Mutating an antibody Fv against a HicB family protein

The target is a HicB family protein from Cyanophyceae, possibly just one domain of it: MKLSIELDTEEDGRFIAAVPEIPGVLVYGFTQQEAIAKAQALALRVLAEQVEHGEATQQLLTLFRLPPELATESIASTST

The starting Fv is: VH: QVQLQQSGAELVKPGASVKLSCKASGYTFTNYYMNWVRQRPEQGLEWIGWIRVSDGDTQYNEKFKGKATLTTDTSSSTAYMQLSRLTSEDSAVYFCARGKIFRPFDYWGQGTLVTVSA VL: DIVMTQSPATLSVTPGDRVSLSCRASQSIGKFLHWYQQKSHESPRLLIKYATTLISGIPSRFSGSGSGSDFTLSINSVEPEDVGVYYCQNSFTNVSTFGAGTKLELK

Folding the sequences together gives this model.
């Protein structure tokens, strides 16, 4: 799973950072580094929310390896 | 000064394909996404998809997967949309519109009329 | 997909009227909502971005309000040149959706 940062500037000189792969992740910063860090942090919080509410994608869930006894039902039905 | 100039009207037969163009000027073409929007007679706006000009990545409305193919030519600052296997349901005006992720479409082309008639 | 519902479908007005056009999203989209005007035989024109921010060059009689899932476009004194169709657009995800539009016409 790889997430992207898109950078830009607003007309008023603020920096914009967005993570296109994660809904609604567009933030402002007074520096590029601040905008990037805020976008990364917001993206991670959105993903954590998805996991907690059972809305996470399979790509996100497979970042974690489950214990073998739990993975057998899921792996047997989804993998070949 | 930003301008999107679309290609001229098309009259085509069912089953054919057509390739529409949208020439951009007045801005850095590779810094933006190009969106395409369909408007059938007396109907609303339907988003077709976008292409990210910097790397050619695309996203399509599920309804248009297999119907529309988006490409660009950065040397000519031109975006293209190919529509395949045309039917009368594809008769519409097609717009290109400049955008960026999570942001509105701030400049639009004049539209290209496609008429599919037996 | 996020469904955008606009009401009313048609609004008949007299010049000078104060009008409001509604747009509702099927889920919360924050402020990632934009308004466009399309006059007869023209391309759409961006009026308002991020629910409330008026685009440079757009008359101040236009304003937007709302966040989350309920949004309003207001015209505080309609003029004859405002006749056309108004669309809301969601940009919350990497796919976009438009409402069906509200047609503004003169009585």
């Amino acid at each position: 799973m790889k997430l992207s940062i898109e950078l830009d500037t607003e007309e008023d000189g603020r920096f914009i950072a967005a993570v296109p792969e994660i809904p609604g992740v567009l933030v402002y910063g007074f520096t590029q580094q601040e905008a990037i860090a805020k976008a990364q942090a917001l993206a991670l919080r959105v993903l954590a929310e998805q996991v907690e509410h059972g809305e996470a994608t399979q790509q996100l869930l497979t970042l974690f390896r489950l214990p073998p006894e739990l993975a057998t039902e899921s792996i047997a039905s989804t993998s070949t | 000064q930003v301008q999107l100039q679309q290609s001229g009207a098309e009259l085509v037969k069912p089953g054919a394909s057509v390739k529409l163009s949208c020439k951009a000027s007045g801005y850095t073409f590779t810094n933006y996404y190009m969106n395409w929007v369909r408007q059938r007679p007396e109907q609303g706006l339907e988003w077709i998809g976008w292409i990210r000009v910097s790397d050619g990545d695309t996203q399509y409305n599920e309804k248009f997967k297999g119907k529309a193919t988006l490409t660009t030519d950065t040397s000519s600052s031109t975006a293209y949309m190919q529509l395949s296997r045309l039917t009368s349901e594809d008769s519409a005006v097609y717009f290109c519109a400049r955008g960026k992720i999570f942001r509105p479409f701030d400049y639009w082309g004049q539209g290209t009329l496609v008429t599919v008639s037996a | 997909d996020i469904v955008m519902t606009q009401s009313p479908a048609t609004l008949s007005v007299t010049p000078g009227d104060r009008v409001s056009l509604s747009c509702r999203a099927s889920q919360s989209i924050g402020k990632f909502l934009h308004w466009y005007q399309q006059k007869s035989h023209e391309s759409p024109r961006l009026l308002i971005k991020y629910a409330t921010t008026l685009i440079s060059g757009i008359p101040s009689r236009f304003s937007g309000s709302g966040s989350g899932s309920d949004f309003t476009l207001s015209i505080n004194s309609v003029e004859p040149e405002d006749v056309g169709v108004y669309y809301c657009q969601n940009s919350f995800t990497n796919v976009s959706t438009f409402g069906a539009g509200t047609k503004l016409e003169l009585k």

Numbering is sequential along each chain. Antibody residues carry a VH or VL label, and unlabelled ones belong to the target.

The site has an acidic strand bearing Glu6, Asp8 and Glu10, and a mostly nonpolar patch running from Ala18 through a loop (Val19 to Val25) to Leu26 on the next strand. Each mutant is built on the best design so far, the template, and compared with it. All structures and effects are computed rather than measured, with each effect coming from a comparison of predicted interfaces.

The first mutant is VH p.Lys100Tyr, in CDR-H3, where the lysine forms a salt bridge with Asp8. The model estimates that this greatly diminishes binding. It can no longer place the Fv on the target reliably, so there are no new contacts to read. A reasonable inference is that Asp8 needs a positive partner here, which tyrosine cannot supply.

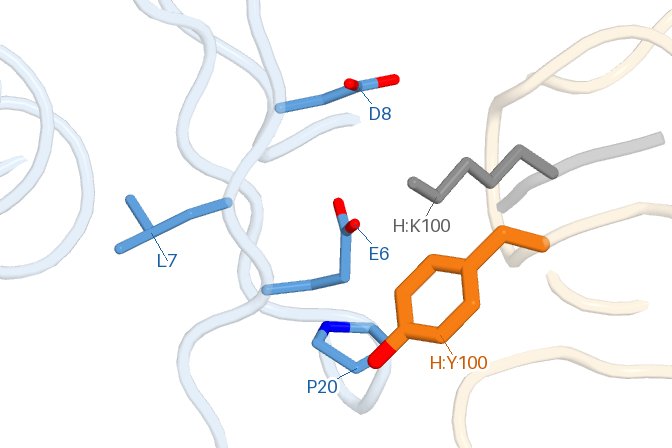
VH p.Lys100Tyr near Glu6, Leu7, Asp8 and Pro20, with the old side chain gray, the new one orange and target residues blue. The close-ups each come from a single predicted structure, whose polar contacts are dashed; a bond that most other predictions lack is treated as absent in the text.

Next is VH p.Arg52Pro/VL p.Phe92Lys. The CDR-H2 arginine pairs with Glu6, while the CDR-L3 phenylalanine lies against Pro23 and Gly24 and shares a backbone hydrogen bond with the latter. In this mutant, interaction with the target is predicted to be strongly disfavoured. No dependable binding mode emerges. The lost charge pair, the lost aromatic surface or a loop distorted by proline could each be responsible.

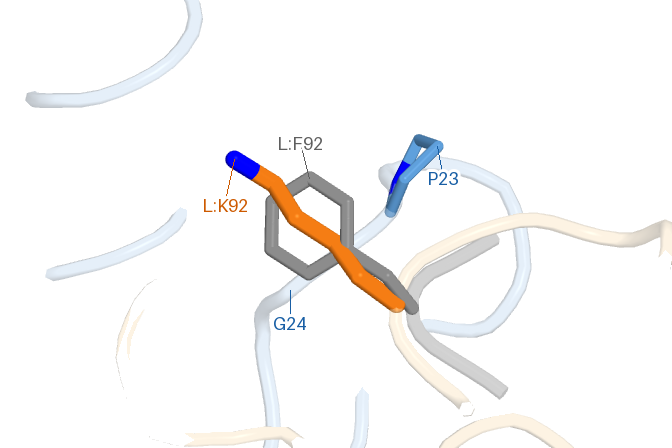
VL p.Phe92Lys beside Pro23 and Gly24.

VH p.Arg52Thr changes only that arginine, the salt-bridge partner of Glu6. With this mutation, the Fv is expected to bind less strongly. Threonine makes no lasting contact, and VH Phe102 also loses its packing against Val19. A short, neutral side chain probably cannot reach the glutamate or offset its charge.

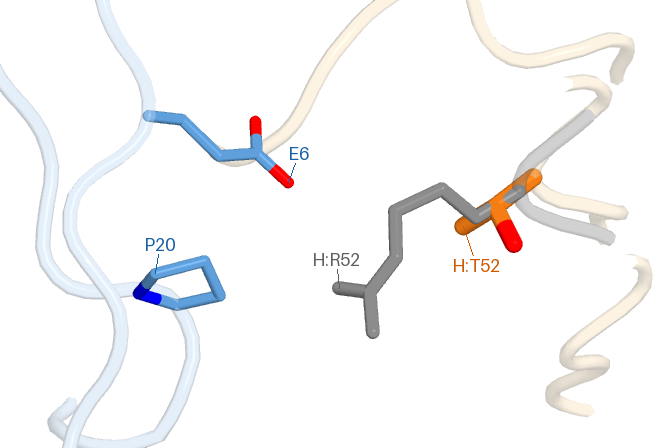
VH p.Arg52Thr with Glu6 and Pro20.

VH p.Ile101Val/VL p.Phe32Tyr/VL p.Tyr50Gln alters three loops. The CDR-H3 isoleucine rests on Pro20, the CDR-L1 phenylalanine covers Gly24 and Leu26, and the CDR-L2 tyrosine grazes Leu26 and Tyr28. The modelled interface is likely worse than the template's. VH Val101 keeps Pro20 and VL Gln50 stays peripheral, while VL Tyr32 hydrogen bonds to the Gly24 backbone but leaves Leu26. Uncovering that leucine may be the cost, though no mutation is isolated here.

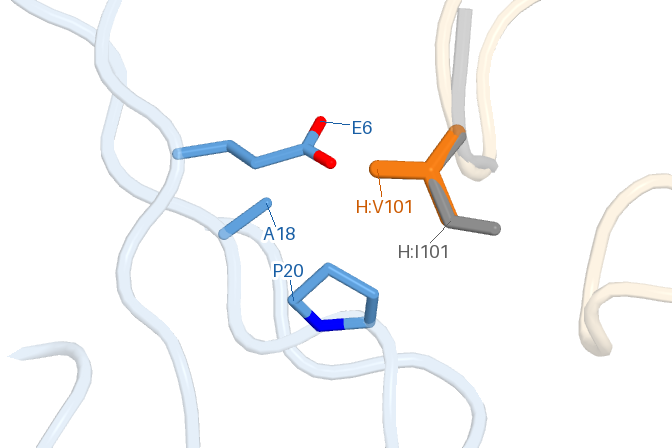
VH p.Ile101Val with Glu6, Ala18 and Pro20.

VH p.Lys100His/VH p.Arg103Lys/VL p.Phe32Asp replaces both CDR-H3 residues that form salt bridges with Asp8. The arginine also lies against Leu26, as does the phenylalanine that covers Gly24. For predicted binding, the combination is highly detrimental, and the Fv has no clear placement. Histidine is mostly uncharged at neutral pH, and aspartate brings a charge to a nonpolar patch, so there are several plausible causes.

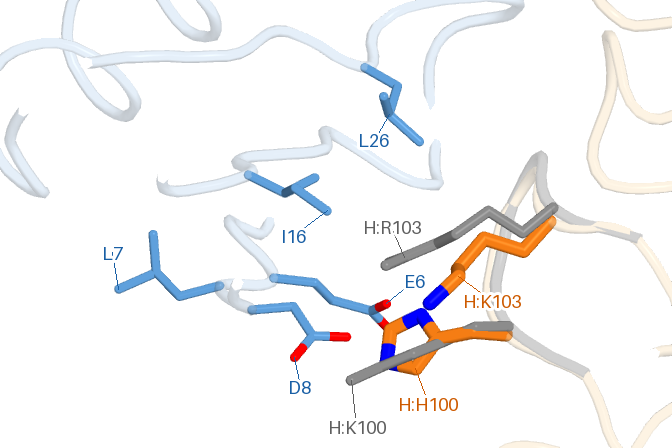
VH p.Lys100His/VH p.Arg103Lys laid onto the template's pose, with Glu6, Asp8, Ile16 and Leu26.

VH p.Tyr33Asp swaps out a CDR-H1 tyrosine that both leans on Glu6 and hydrogen bonds to it. The model estimates that binding diminishes. Aspartate finds no stable contact with the target, presumably because it is too short and carries the same charge as the glutamate it faces.

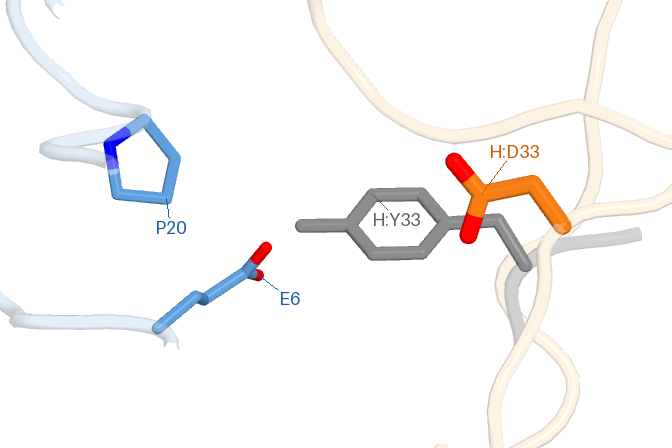
VH p.Tyr33Asp near Glu6 and Pro20.

VL p.Lys49Arg is a framework mutation, at a lysine that forms a salt bridge with Glu10. Here interaction with the target is predicted to be favoured, and the mutant becomes the template. Arginine makes the same salt bridge, so the contacts alone do not explain the gain. Its longer reach and broad guanidinium group may meet the carboxylate more comfortably.

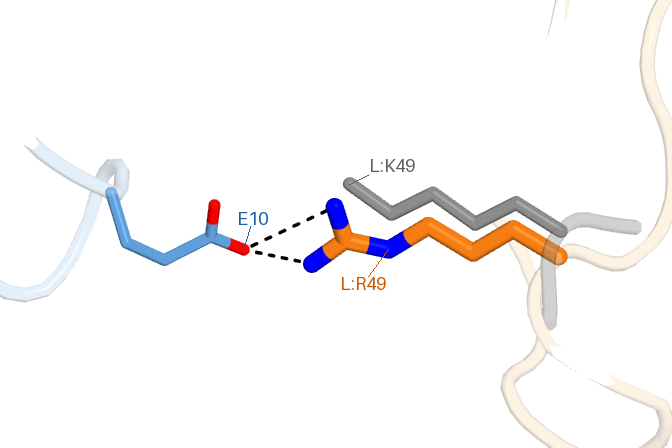
VL p.Lys49Arg with Glu10.

VH p.Arg103Tyr replaces the arginine that pairs with Asp8 and touches Leu26. So mutated, the Fv is expected to bind about as strongly as before, and the template stays. Tyrosine hydrogen bonds to Asp8 and still covers Leu26, while VH Lys100 loses some packing against Asp8. The hydroxyl and ring seem to stand in adequately for the arginine's two jobs.

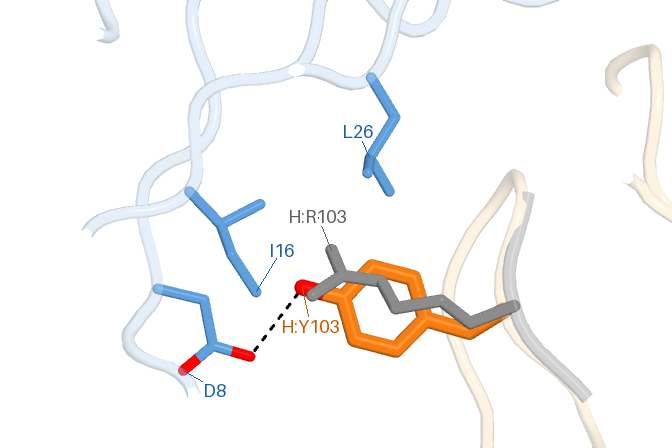
VH p.Arg103Tyr with Asp8, Ile16 and Leu26.

VH p.Arg103Tyr/VL p.Tyr50Trp combines that mutation with one at the tyrosine skimming Leu26 and Tyr28. The computed interface is likely better than the template's, and both mutations are carried forward. VH Tyr103 and VH Lys100 behave as in the previous mutant, but VL Trp50 now sits properly against Leu26. Since the VH mutation was neutral alone, the gain points to tryptophan, at least in this pairing. Its larger ring probably closes a gap over the leucine.

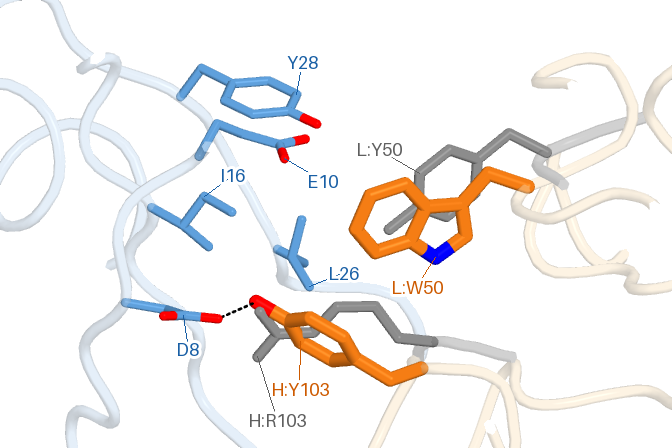
VH p.Arg103Tyr/VL p.Tyr50Trp with Asp8, Glu10, Ile16, Leu26 and Tyr28.

In VH p.Tyr33Arg/VH p.Phe102Asn/VH p.Tyr103His, the two tyrosines are the hydrogen-bond partners of Glu6 and Asp8, respectively. The CDR-H3 phenylalanine nestles among Ala18, Val19, Pro20, Pro23, Gly24, Val25 and Leu26. For binding, this set is predicted to be severely detrimental, and the model settles on no trustworthy complex. Putting a small polar residue in that nonpolar pocket is an obvious suspect, but the other mutations may share the blame.

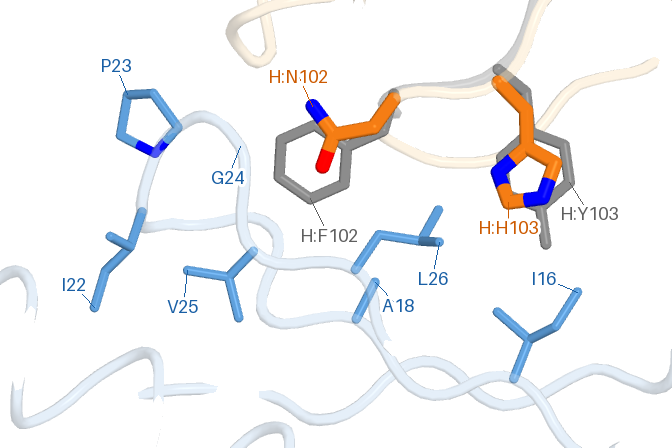
VH p.Phe102Asn/VH p.Tyr103His with Ile16, Ala18 and Ile22 through Leu26.

VH p.Phe102Tyr adds just a hydroxyl to the ring in that pocket. The model estimates a large drop in binding. Tyrosine keeps most of the packing and hydrogen bonds to the backbone of Val19, Ile22 and Val25, but loses Pro23. Extra hydrogen bonds need not be a net gain: they may fail to repay the cost of stripping water from the hydroxyl and making room for it.

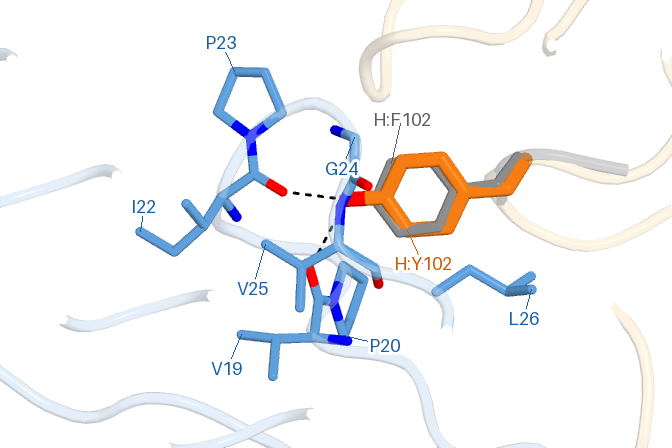
VH p.Phe102Tyr with Val19, Pro20 and Ile22 through Leu26.

VL p.Gly30Leu/VL p.Phe92Tyr changes a CDR-L1 glycine with no consistent target contact and the phenylalanine lying on Pro23 and Gly24. Interaction is predicted to be essentially unaffected, so neither mutation is kept. VL Leu30 remains unengaged, and VL Tyr92 preserves both the packing and the backbone hydrogen bond to Gly24. This position apparently has room for a hydroxyl.

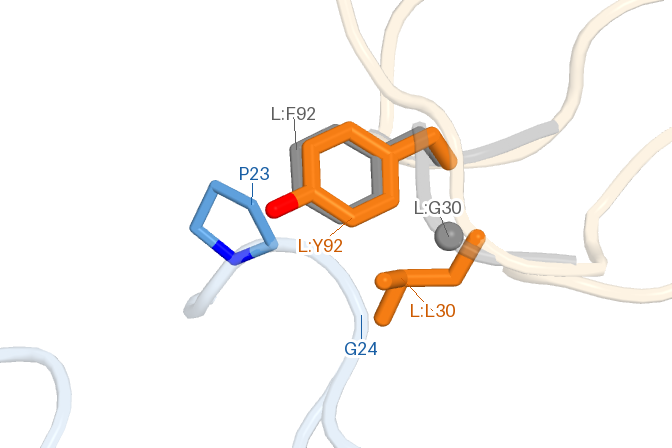
VL p.Gly30Leu/VL p.Phe92Tyr with Pro23 and Gly24.

VH p.Lys100Leu puts an aliphatic side chain in place of the lysine paired with Asp8. With it, the Fv is expected to bind far less strongly, and its position on the target becomes uncertain. Tyrosine and leucine have now each had this effect alone, and histidine in company, which suggests that the lysine's charge is what matters.

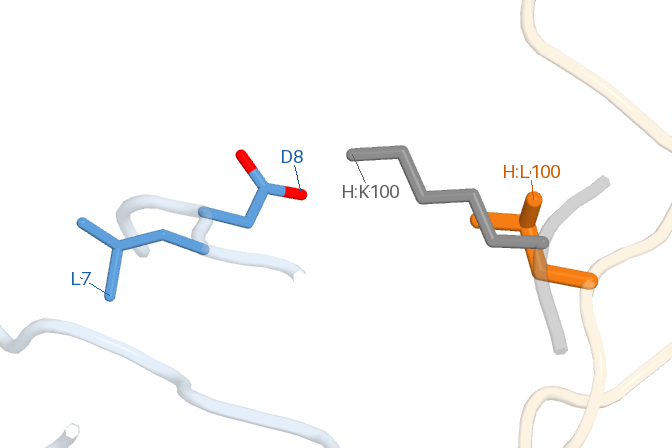
VH p.Lys100Leu beside Leu7 and Asp8.

VH p.Ile101Val/VL p.Lys31Tyr/VL p.Asn94Gln involves the isoleucine on Pro20, a CDR-L1 lysine with no regular contact, and a CDR-L3 asparagine that only brushes Pro20. The predicted interface is likely better than the template's, so all three are carried forward. VH Val101 holds on to Pro20, VL Gln94 now rests against it too, and VL Tyr31 just reaches Leu26. Glutamine's extra length may help enclose the proline, but credit cannot be assigned to one mutation.

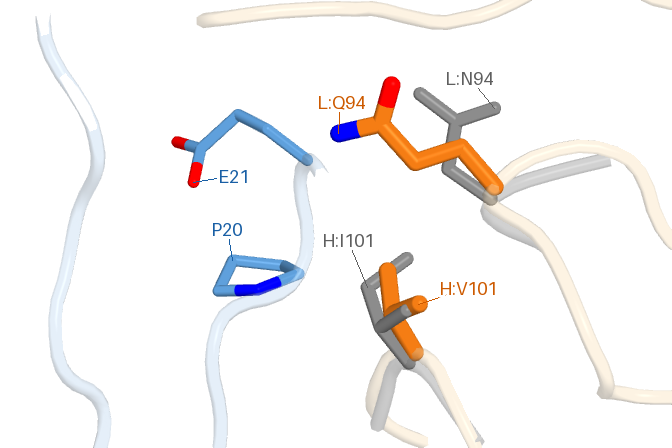
VH p.Ile101Val/VL p.Asn94Gln with Pro20 and Glu21.

VH p.Tyr103Arg/VL p.Phe32Trp/VL p.Gln94Lys changes the tyrosine touching Asp8 and Leu26, the phenylalanine over Gly24 and Leu26, and the glutamine on Pro20. For modelled binding, this is very detrimental. Yet all three keep their partners, the arginine regains its salt bridge with Asp8, and VL Trp50 picks up Tyr28. The contacts do not explain the loss, although crowding by the new tryptophan or a poorly solvated lysine is conceivable.

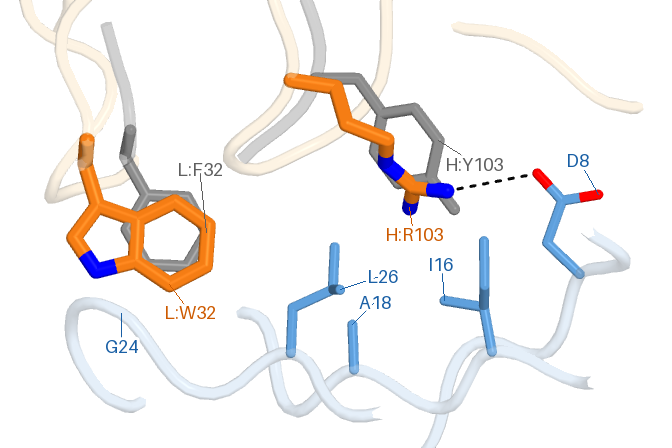
VH p.Tyr103Arg/VL p.Phe32Trp with Asp8, Ile16, Ala18, Gly24 and Leu26.

VH p.Phe102Tyr comes up again on the updated template, where the phenylalanine still fills the pocket between Ala18 and Leu26. The model estimates diminished binding, by a smaller margin than before. Tyrosine now hydrogen bonds to the backbone of Gly24 as well as Val19, Ile22 and Val25, and again loses Pro23. Seeing this in two backgrounds supports the idea that the pocket prefers a wholly nonpolar ring.

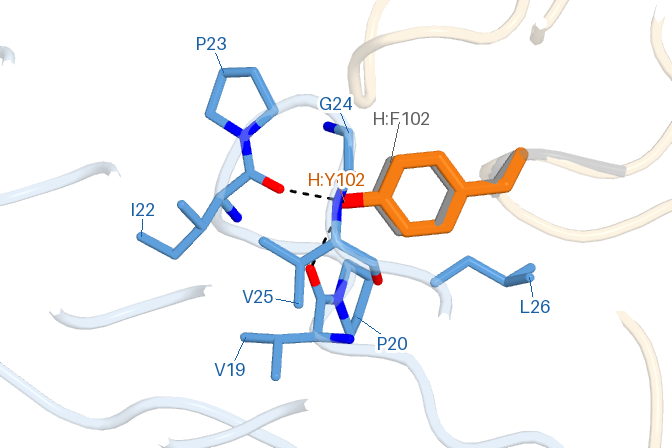
VH p.Phe102Tyr among Val19, Pro20, Ile22, Pro23, Gly24, Val25 and Leu26.

VL p.Thr93Ile changes a CDR-L3 threonine that sits against Pro23. Interaction with the target is predicted to be disfavoured. Isoleucine touches the same proline, so the contacts offer no reason. The smaller size or the hydroxyl of threonine may simply suit this loop better.

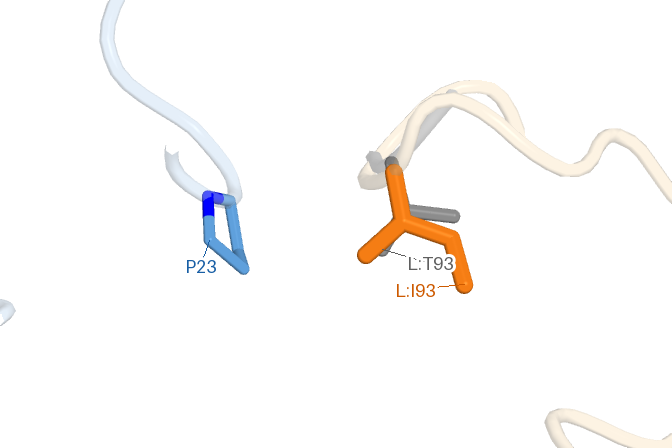
VL p.Thr93Ile beside Pro23.

The best design overall therefore carries VH p.Ile101Val/VH p.Arg103Tyr and VL p.Lys31Tyr/VL p.Lys49Arg/VL p.Tyr50Trp/VL p.Asn94Gln. It is predicted to bind far better than the starting Fv, and its interface is modelled with confidence.

Its sequence is: VH: QVQLQQSGAELVKPGASVKLSCKASGYTFTNYYMNWVRQRPEQGLEWIGWIRVSDGDTQYNEKFKGKATLTTDTSSSTAYMQLSRLTSEDSAVYFCARGKVFYPFDYWGQGTLVTVSA VL: DIVMTQSPATLSVTPGDRVSLSCRASQSIGYFLHWYQQKSHESPRLLIRWATTLISGIPSRFSGSGSGSDFTLSINSVEPEDVGVYYCQNSFTQVSTFGAGTKLELK

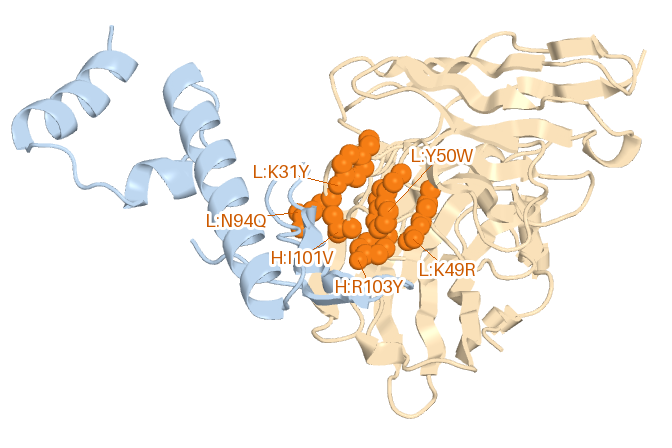
The whole final complex, with the target pale blue, the Fv pale orange and side chains that differ from the start as orange spheres.

Along the target's acidic strand, the predictions favour a long, positive side chain for each carboxylate: VH Arg52 for Glu6, VH Lys100 for Asp8 and VL Arg49, in preference to lysine, for Glu10. VH Tyr33 and VH Tyr103 add hydrogen bonds, and arginine does about as well as the latter when compared alone.

On the nonpolar patch, they favour VH Phe102 in the pocket, with VL Phe32, VL Trp50 and VH Tyr103 gathering aromatic rings around Leu26. Pro23 and Gly24 take a ring at VL position 92, apparently either phenylalanine or tyrosine, with VL Thr93 alongside. Pro20 is covered by VH Val101 and VL Gln94, whose benefit is seen only together with VL Tyr31.

The predictions argue against removing the charge at VH positions 52 or 100, putting an acid at VH position 33, adding a hydroxyl to VH Phe102, or trading VL Thr93 for isoleucine. They favour keeping the charge pairs and the central phenylalanine in place while refining the fit around them.